The target is a bacterial antitoxin of the MqsA family, part of a type II toxin-antitoxin system, and may represent just one domain of that protein. The site spans several strands, their connecting loops and one face of a helix, mixing hydrophobic patches with charged side chains.

The target sequence is: MKCVICKNGETHHGHVTVTVEREQLIVIIKDVPAEVCSNCGEYYLSEPIAKTVLTQGEEAVKKGIEVEIRRFAA

The starting binder is an antibody Fv: VH: EVQLVESGGGLVQPDGSLRLSCAVSGYPKYSPFSMNWIRQAPGKGLEWVASVDWTGYTAYNPSVKGRITISRDDSKNTFYLQMNSLRAEDTAVYYCARRRLQLGENYINVWGQGTLVTVSS VL: DIQLTQSPSSLSASVGDRVTITCRASQSIIDSYRKSLNWYQQKPGKAPKLLIYAASNLQSGVPSRFSGSGSGTDFTLTISSLQPEDFATYYCQQYYSLRLTFGQGTKVEIK

Computed backbone of the complex, before any changes:
Amino acid sequence: MKCVICKNGETHHGHVTVTVEREQLIVIIKDVPAEVCSNCGEYYLSEPIAKTVLTQGEEAVKKGIEVEIRRFAA
Amino acid sequence: EVQLVESGGGLVQPDGSLRLSCAVSGYPKYSPFSMNWIRQAPGKGLEWVASVDWTGYTAYNPSVKGRITISRDDSKNTFYLQMNSLRAEDTAVYYCARRRLQLGENYINVWGQGTLVTVSS
Amino acid sequence: DIQLTQSPSSLSASVGDRVTITCRASQSIIDSYRKSLNWYQQKPGKAPKLLIYAASNLQSGVPSRFSGSGSGTDFTLTISSLQPEDFATYYCQQYYSLRLTFGQGTKVEIK
């Protein structure tokens, strides 16, 4: 699709690293499926993927981990 | 391109209330981001006020705690800053700013033009 | 909260001068995954514009005379040969904490 942020590129299926930020914690989730703009690098998650990322991020927050790196698991 | 347009600024009396709006064109529903309100008093530096991210998590500058609420309305592609109990020190240009949340590329990449809030003494 | 202190608060310089602005954080803003410092330029009546991200990376479209360096708590923005369009106020900004903070700004004026 055409990128809605830069309006100069098209998105392609790829994988990205997503961060979820909280007061005392950053969760880094690698290998998340996304549409990635080839021009500006902005990326877009599908609704199911976004919900899974949020669930994984909040799970890490509940564990009290200061920094967690994990790979996406559908 | 994404554009941010602030509105709702103006002259207000001390202890008054005001709601600022940030209208977003090209709102990317599931593009991870943080929307921020950043203010600048006349002749002064930049001060972060509040943020809400794509997950709905909010954060506030302690200096405005209890007086200011950030919110979002996805159906209108609009973010709001509700400001109560306004004081003279709240006089500033208020910017709406989109922060990109990519590891290694985390920065504000889009700013609005700003809206002026003046709290008369 | 993380305080950022810029030095100097203002300076006067001529076209062609090398300009150096420092930013000191009250604690380290770097870890294994992040160099959490950005630099912005602001001209009167305009919104800020990103120059440098992750301490040293030049944003697309920004002239190569701008550079950033630093680590831990101490960071530097350098303009190698000042141009007329570079007279502006410069801000550092950290995002190591969820509560963003900016330096107080450095105004660069024509001598």
């Amino acid at each position: 699709m055409k990128c809605v942020i830069c309006k100069n590129g098209e998105t392609h299926h790829g994988h990205v690293t997503v961060t979820v930020e909280r007061e005392q914690l950053i969760v880094i989730i690698k290998d998340v499926p996304a549409e990635v703009c080839s021009n500006c690098g902005e990326y877009y998650l599908s609704e199911p993927i976004a919900k899974t990322v949020l669930t994984q991020g909040e799970e890490a927050v509940k564990k009290g981990i200061e920094v967690e790196i994990r790979r996406f698991a559908a | 391109e994404v554009q941010l347009v602030e509105s709702g600024g103006g002259l207000v009396q001390p202890d008054g209330s005001l709601r600022l709006s940030c209208a977003v064109s090209g709102y990317p529903k599931y593009s991870p981001f943080s929307m921020n309100w950043i203010r600048q008093a006349p002749g002064k530096g930049l001060e972060w006020v509040a943020s809400v991210d794509w997950t709905g998590y909010t954060a506030y500058n302690p200096s405005v705690k209890g007086r200011i609420t950030i919110s979002r309305d996805d159906s209108k592609n609009t973010f709001y800053l509700q400001m109560n109990s306004l004081r003279a020190e709240d006089t500033a240009v208020y910017y709406c700013a989109r922060r990109r949340l990519q590891l290694g590329e985390n920065y504000i990449n889009v700013w609005g033009q700003g809206t002026l809030v003046t709290v008369s003494s | 909260d993380i305080q950022l202190t810029q030095s100097p608060s203002s300076l006067s310089a001529s076209v062609g001068d090398r300009v150096t602005i420092t930013c000191r954080a009250s604690q380290s803003i770097i870890d294994s995954y992040r160099k959490s410092l950005n630099w912005y330029q602001q001209k009167p009546g305009k919104a800020p514009k990103l120059l440098i991200y992750a301490a040293s990376n030049l944003q697309s479209g920004v002239p190569s005379r701008f550079s950033g360096s630093g680590s831990g708590t101490d960071f530097t923005l350098t303009i190698s040969s000042l141009q007329p369009e570079d007279f502006a106020t410069y801000y550092c900004q950290q995002y190591y904490s969820l509560r963003l903070t900016f330096g107080q700004g450095t105004k660069v004026e024509i001598k």

Residues are numbered sequentially along each chain, with binder residues marked heavy or light. All structures and effects on binding are computational predictions rather than measurements. Each variant is compared with the parent sequence, the best design up to that point.

The first variant combines heavy Gly26 to Asn with heavy Leu103 to Arg. The glycine grazes target Val4, while the leucine rests against target Thr17, Thr19 and Ile28. This variant should bind less tightly than the parent sequence. The asparagine stays peripheral, and the arginine keeps only Thr17. Lost hydrophobic contact with Ile28 is a plausible cause, although the two effects cannot be separated.

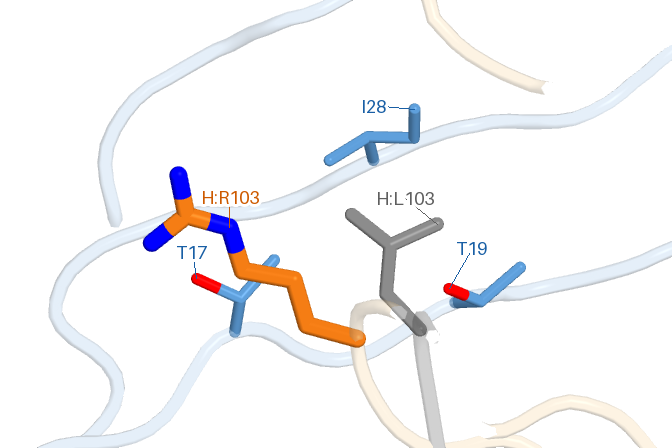
Heavy Leu103 to Arg beside target Thr17, Thr19 and Ile28, with the old side chain gray, the new one orange and target residues blue. These views use one predicted model apiece and draw its polar contacts as dashes; only those that persist from model to model count as bonds in the text.

Heavy Ser31, which hydrogen-bonds to target Glu42 and lies against Tyr44, is next changed to Asn. Versus the parent sequence, this variant is predicted to bind better, and it becomes the new parent. The amide keeps the Tyr44 contact and bonds to the backbone of target Tyr43 and Leu45. Its longer reach probably outweighs the contacts that neighbouring heavy Tyr30 loses with target Leu45 and Ala50.

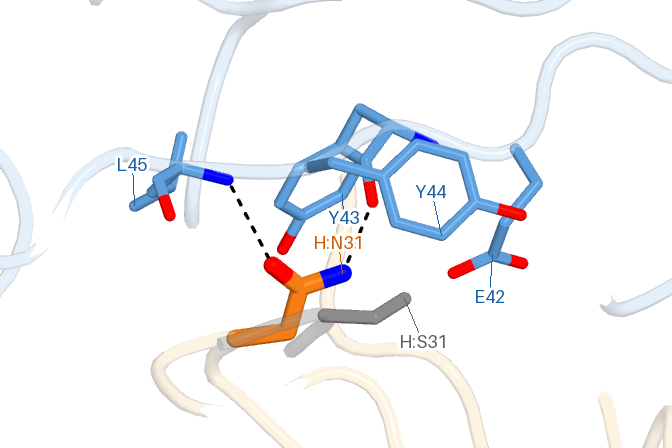
Heavy Ser31 to Asn with target Glu42, Tyr43, Tyr44 and Leu45.

Heavy Leu101 to Arg alters a residue whose backbone bonds to target Thr19 and Tyr43. The model estimates essentially unchanged binding, so leucine stays. The arginine forms a salt bridge with target Glu21, but the backbone bonds disappear, and gain and loss may cancel.

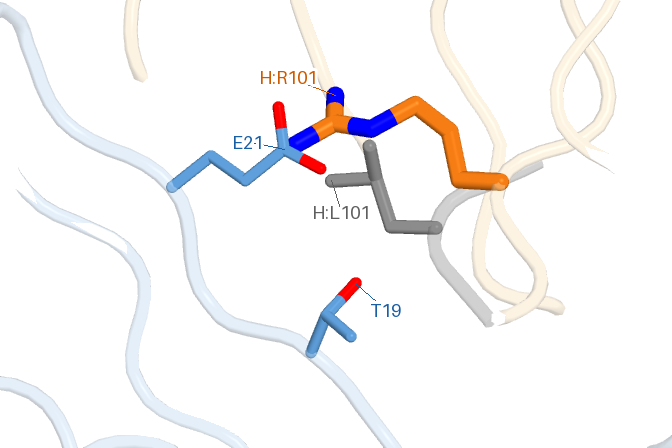
Heavy Leu101 to Arg with target Thr19 and Glu21.

Heavy Asp53 to Asn is paired with light Tyr33 to Leu. The aspartate forms a salt bridge with target Arg22, and the tyrosine covers target Ile28, Val67 and Ile69. With both swapped in, the binder is expected to be weaker. The neutral asparagine gives up the salt bridge, and the smaller leucine reaches only Ile28. Either loss could explain the decline.

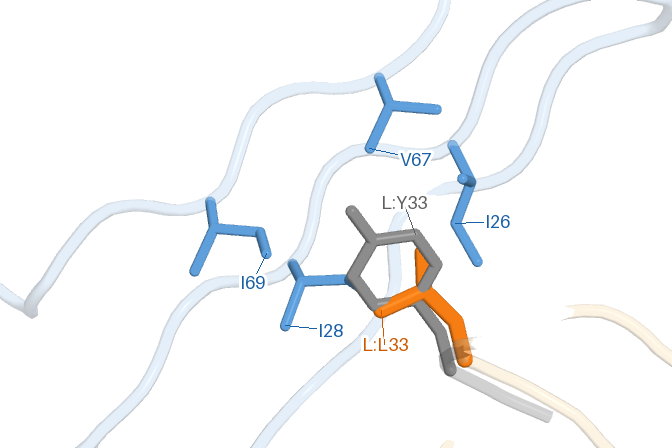
Light Tyr33 to Leu with target Ile26, Ile28, Val67 and Ile69.

Heavy Asn31 to Trp and heavy Leu101 to Met together alter two residues that bond to the target backbone, at Tyr43 and Leu45 and at Thr19 and Tyr43, respectively. The computed outcome is a decline in binding. The tryptophan leans on target Ile5, Glu42 and Tyr44 without the asparagine's hydrogen bonds, while the methionine meets Glu21 and loses the Thr19 bond. Added bulk may be a poor substitute for these polar links.

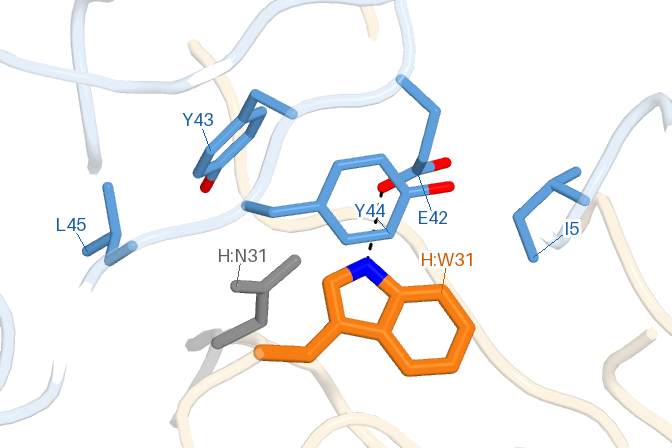
Heavy Asn31 to Trp with target Ile5, Glu42, Tyr43, Tyr44 and Leu45.

Heavy Tyr30 to Phe removes the hydroxyl from a residue that touches and hydrogen-bonds to target Glu47. The variant should bind about as well as the parent sequence and is not retained. The ring still lies against Glu47, suggesting that the lost hydrogen bond contributes little.

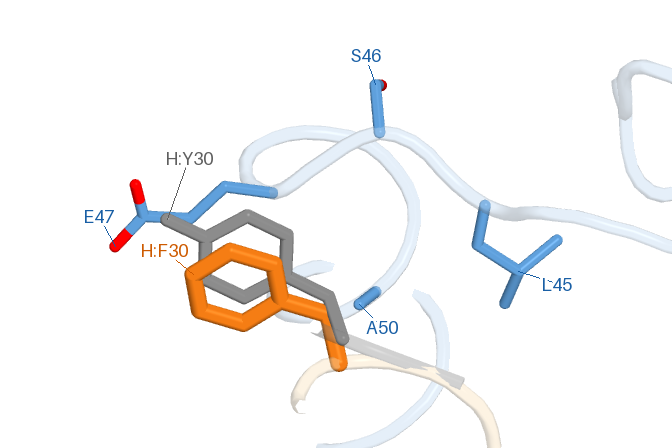
Heavy Tyr30 to Phe with target Leu45, Ser46, Glu47 and Ala50.

Heavy Tyr107, which only brushes target Cys40, is changed to Arg. Predicted binding is about equal to that of the parent sequence, which is kept. The arginine is just as marginal, so this position probably has little role in recognition.

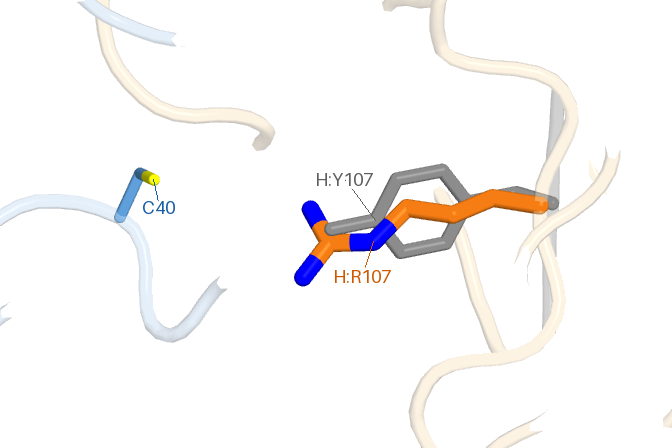
Heavy Tyr107 to Arg near target Cys40.

Heavy Asn109 to Lys replaces a hydrogen-bonding partner of target Glu42. The model estimates stronger binding, and the lysine is carried forward. It makes no lasting contact with the target, while the heavy chain's first two residues shift their backbone pairing to target Cys6 and Ile5. A similar shift accompanies heavy Leu101 to Arg without benefit, so the contacts do not explain the gain. Long-range attraction to the acidic surface is one possibility.

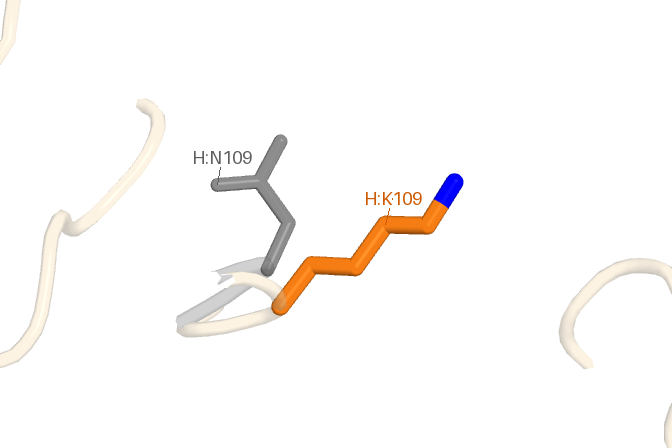
Heavy Asn109 to Lys, with the old binder laid onto the new pose and no target residue close enough to draw.

Heavy Asn31 to Val is combined with heavy Trp54 to Phe. In the current parent, the asparagine bonds to target Glu42 and the Tyr43 backbone and touches Ile5 and Tyr44, while the tryptophan spans target Leu45 and Val53. The swap yields a much weaker predicted binder. Valine retains only Tyr44 and phenylalanine only Val53, so lost hydrogen bonds and reduced hydrophobic coverage may both contribute.

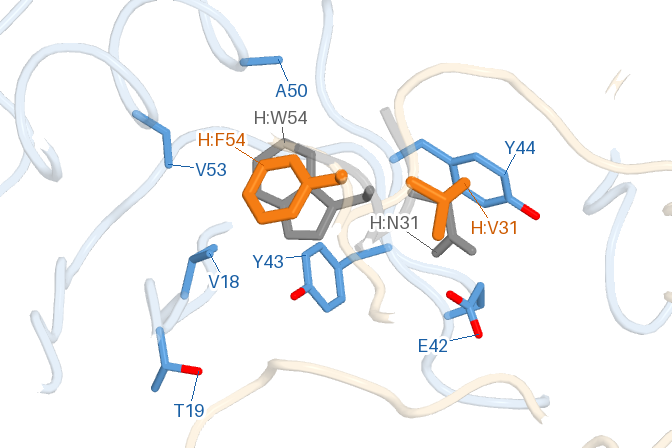
Heavy Trp54 to Phe and heavy Asn31 to Val with target Glu42, Tyr43, Tyr44, Ala50 and Val53.

Heavy Ala59 to Gly and light Arg34 to His affect residues that skim target Glu23 and rest against target Ile26, respectively. The computed result is a large decline in binding. The glycine has no stable contact, but the histidine still meets Ile26. These small differences hardly account for the effect, which might instead involve backbone flexibility or lost positive charge.

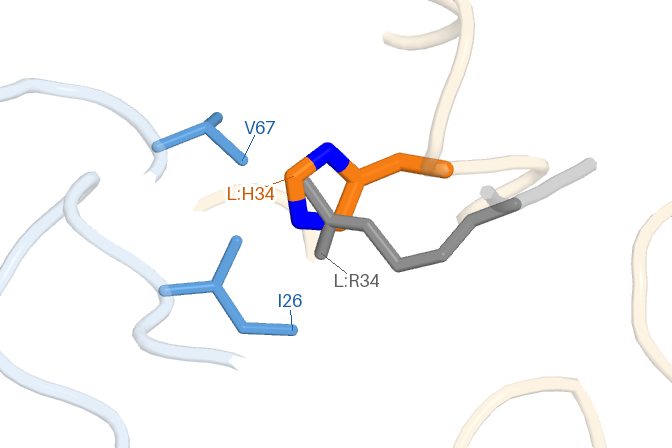
Light Arg34 to His with target Ile26 and Val67.

Heavy Pro28 to Val accompanies light Lys35 to Tyr. The proline contacts target Val4 and Tyr44, whereas the lysine has no consistent target partner. This variant should bind more tightly and becomes the parent sequence. The valine keeps only Tyr44, the tyrosine makes no stable contact, and heavy Tyr57 gains a hydrogen bond to target Glu23. A change in loop conformation is conceivable, but neither replacement can be credited alone.

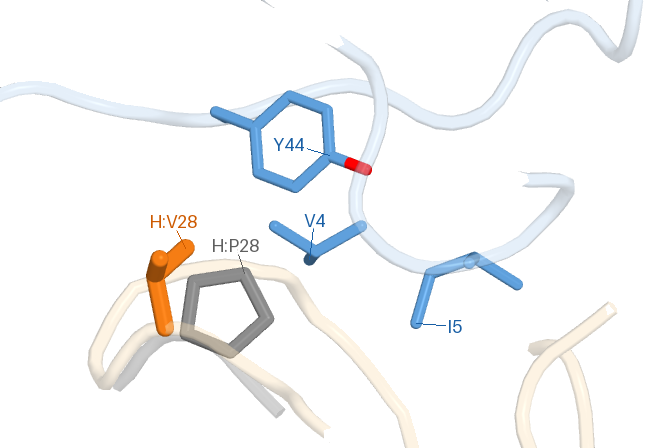
Heavy Pro28 to Val with target Val4, Ile5 and Tyr44.

Heavy Thr55, which hydrogen-bonds to target Arg22 and touches Leu54, is changed to Trp. Versus the parent sequence, predicted binding is far worse. The indole reaches target Val20, Leu54 and Glu58, but the Arg22 bond is gone, as are heavy-chain contacts with target Cys6, Lys7 and Tyr44. The large ring probably displaces the binder as well as removing a useful hydroxyl.

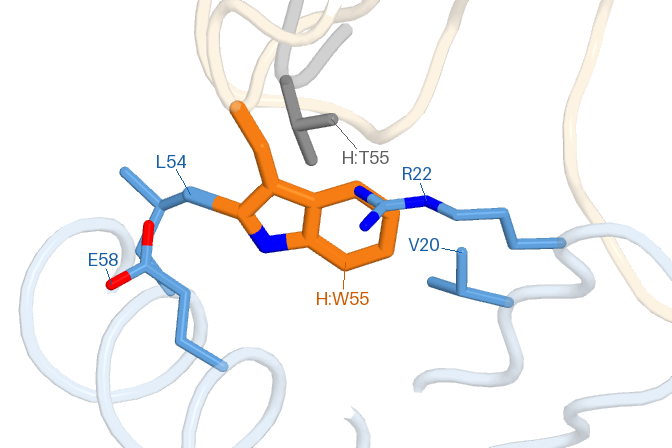
Heavy Thr55 to Trp with target Val20, Arg22, Leu54 and Glu58.

Heavy Asn31 to Phe is paired with heavy Arg99 to Lys. The asparagine engages target Glu42, Tyr43 and Tyr44, and the arginine forms a salt bridge with target Glu21. The model estimates diminished binding. The phenylalanine touches only target Ile5, and the shorter lysine fails to hold Glu21 despite its charge. Either could be responsible.

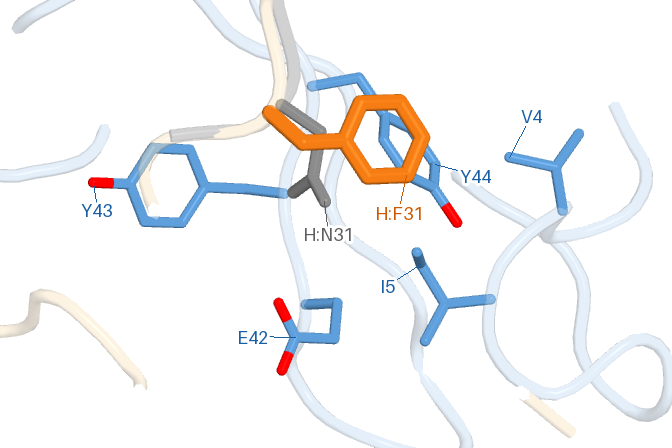
Heavy Asn31 to Phe with target Val4, Ile5, Glu42, Tyr43 and Tyr44.

Heavy Pro32 to Leu and heavy Thr55 to Ile change a proline lying against target Tyr43 and the threonine that meets Arg22 and Leu54. Together they give a much weaker predicted binder. The leucine adds target Val16, Leu45 and a backbone bond with Tyr43, while the isoleucine keeps Leu54 alone. The Arg22 bond is again missing, a plausible cause, though the proline's rigidity may also matter.

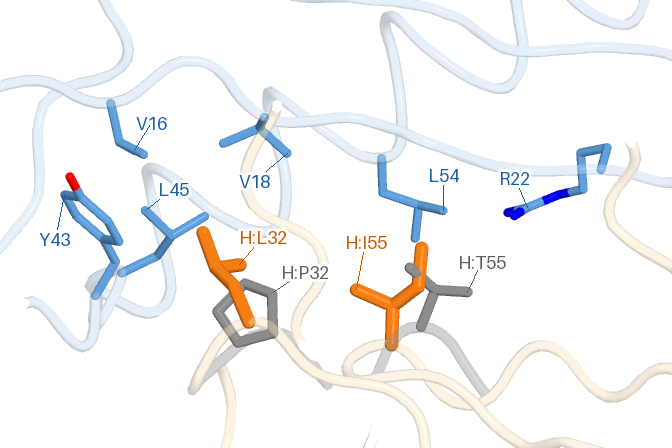
Heavy Pro32 to Leu and heavy Thr55 to Ile with target Val16, Arg22, Tyr43, Leu45 and Leu54.

Heavy Met35 to Ile concerns a residue with no persistent target contact. The computed outcome is essentially no change in binding, and methionine stays. The isoleucine likewise makes no stable contact, consistent with a conservative exchange outside the interface.

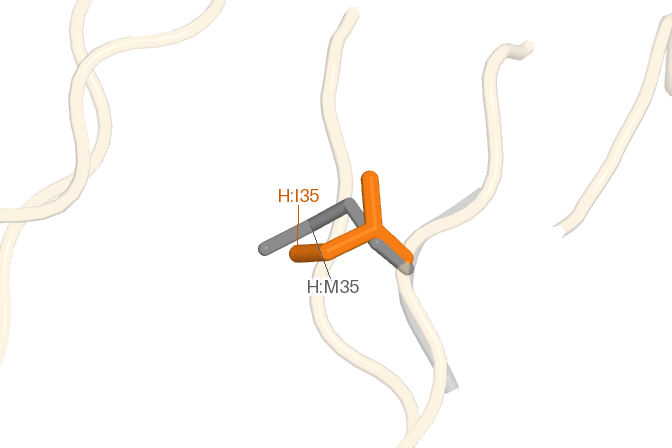
Heavy Met35 to Ile, with no target residue close enough to draw.

Heavy Leu101, whose backbone bonds to target Thr19, is changed to Ile. This variant should bind about as well as the parent sequence, which is retained. It trades the Thr19 bond for contact with target Glu21. As with arginine, the result suggests that this position tolerates different side chains.

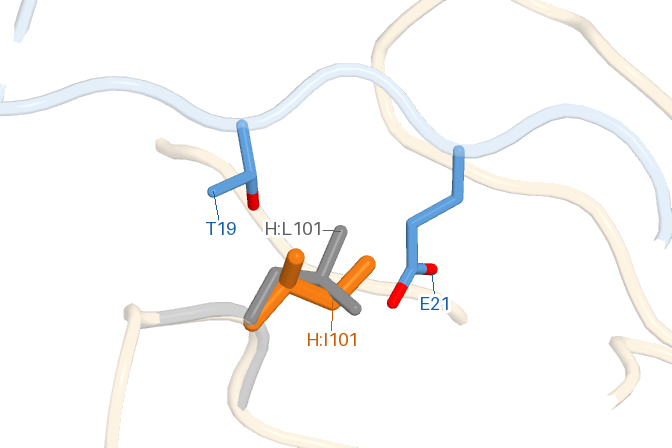
Heavy Leu101 to Ile with target Thr19 and Glu21.

The best design carries heavy Pro28 to Val, heavy Ser31 to Asn, heavy Asn109 to Lys and light Lys35 to Tyr. Its interface is modelled with confidence, and it is predicted to bind far better than the starting design.

Its sequence is: VH: EVQLVESGGGLVQPDGSLRLSCAVSGYVKYNPFSMNWIRQAPGKGLEWVASVDWTGYTAYNPSVKGRITISRDDSKNTFYLQMNSLRAEDTAVYYCARRRLQLGENYIKVWGQGTLVTVSS VL: DIQLTQSPSSLSASVGDRVTITCRASQSIIDSYRYSLNWYQQKPGKAPKLLIYAASNLQSGVPSRFSGSGSGTDFTLTISSLQPEDFATYYCQQYYSLRLTFGQGTKVEIK

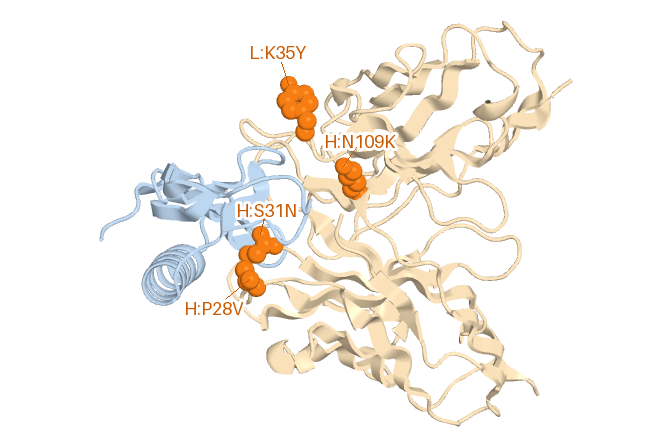
The final complex, with the target pale blue, the binder pale orange and side chains that differ from the start as orange spheres.

The predictions favor a binder that meets this target's polar groups with well-placed partners. The clearest cases are asparagine at heavy 31, bonding around target Glu42 and Tyr43, and the small hydroxyl-bearing threonine at heavy 55, facing Arg22. Heavy Asp53 also pairs with Arg22, heavy Arg99 with Glu21, and heavy Arg98 and Arg100 with Glu42. Hydrophobic coverage comes from heavy Trp54 over target Leu45 and Val53, and from light Tyr33 and heavy Leu103 around Ile28, although these positions are varied only in combination or, for Arg98 and Arg100, not at all. Lysine at heavy 109 and the pairing of heavy Val28 with light Tyr35 are favored for less evident reasons, while heavy 30, 35, 101 and 107 accept the single replacements tried.

The predictions argue against exchanging the hydrogen bonds at heavy 31 or 55 for hydrophobic bulk, shrinking the aromatics at heavy 54 or light 33, disturbing the salt bridges, or combining heavy Gly59 with light His34. On this surface, extra hydrophobic contact does not appear to make up for the loss of those polar partners.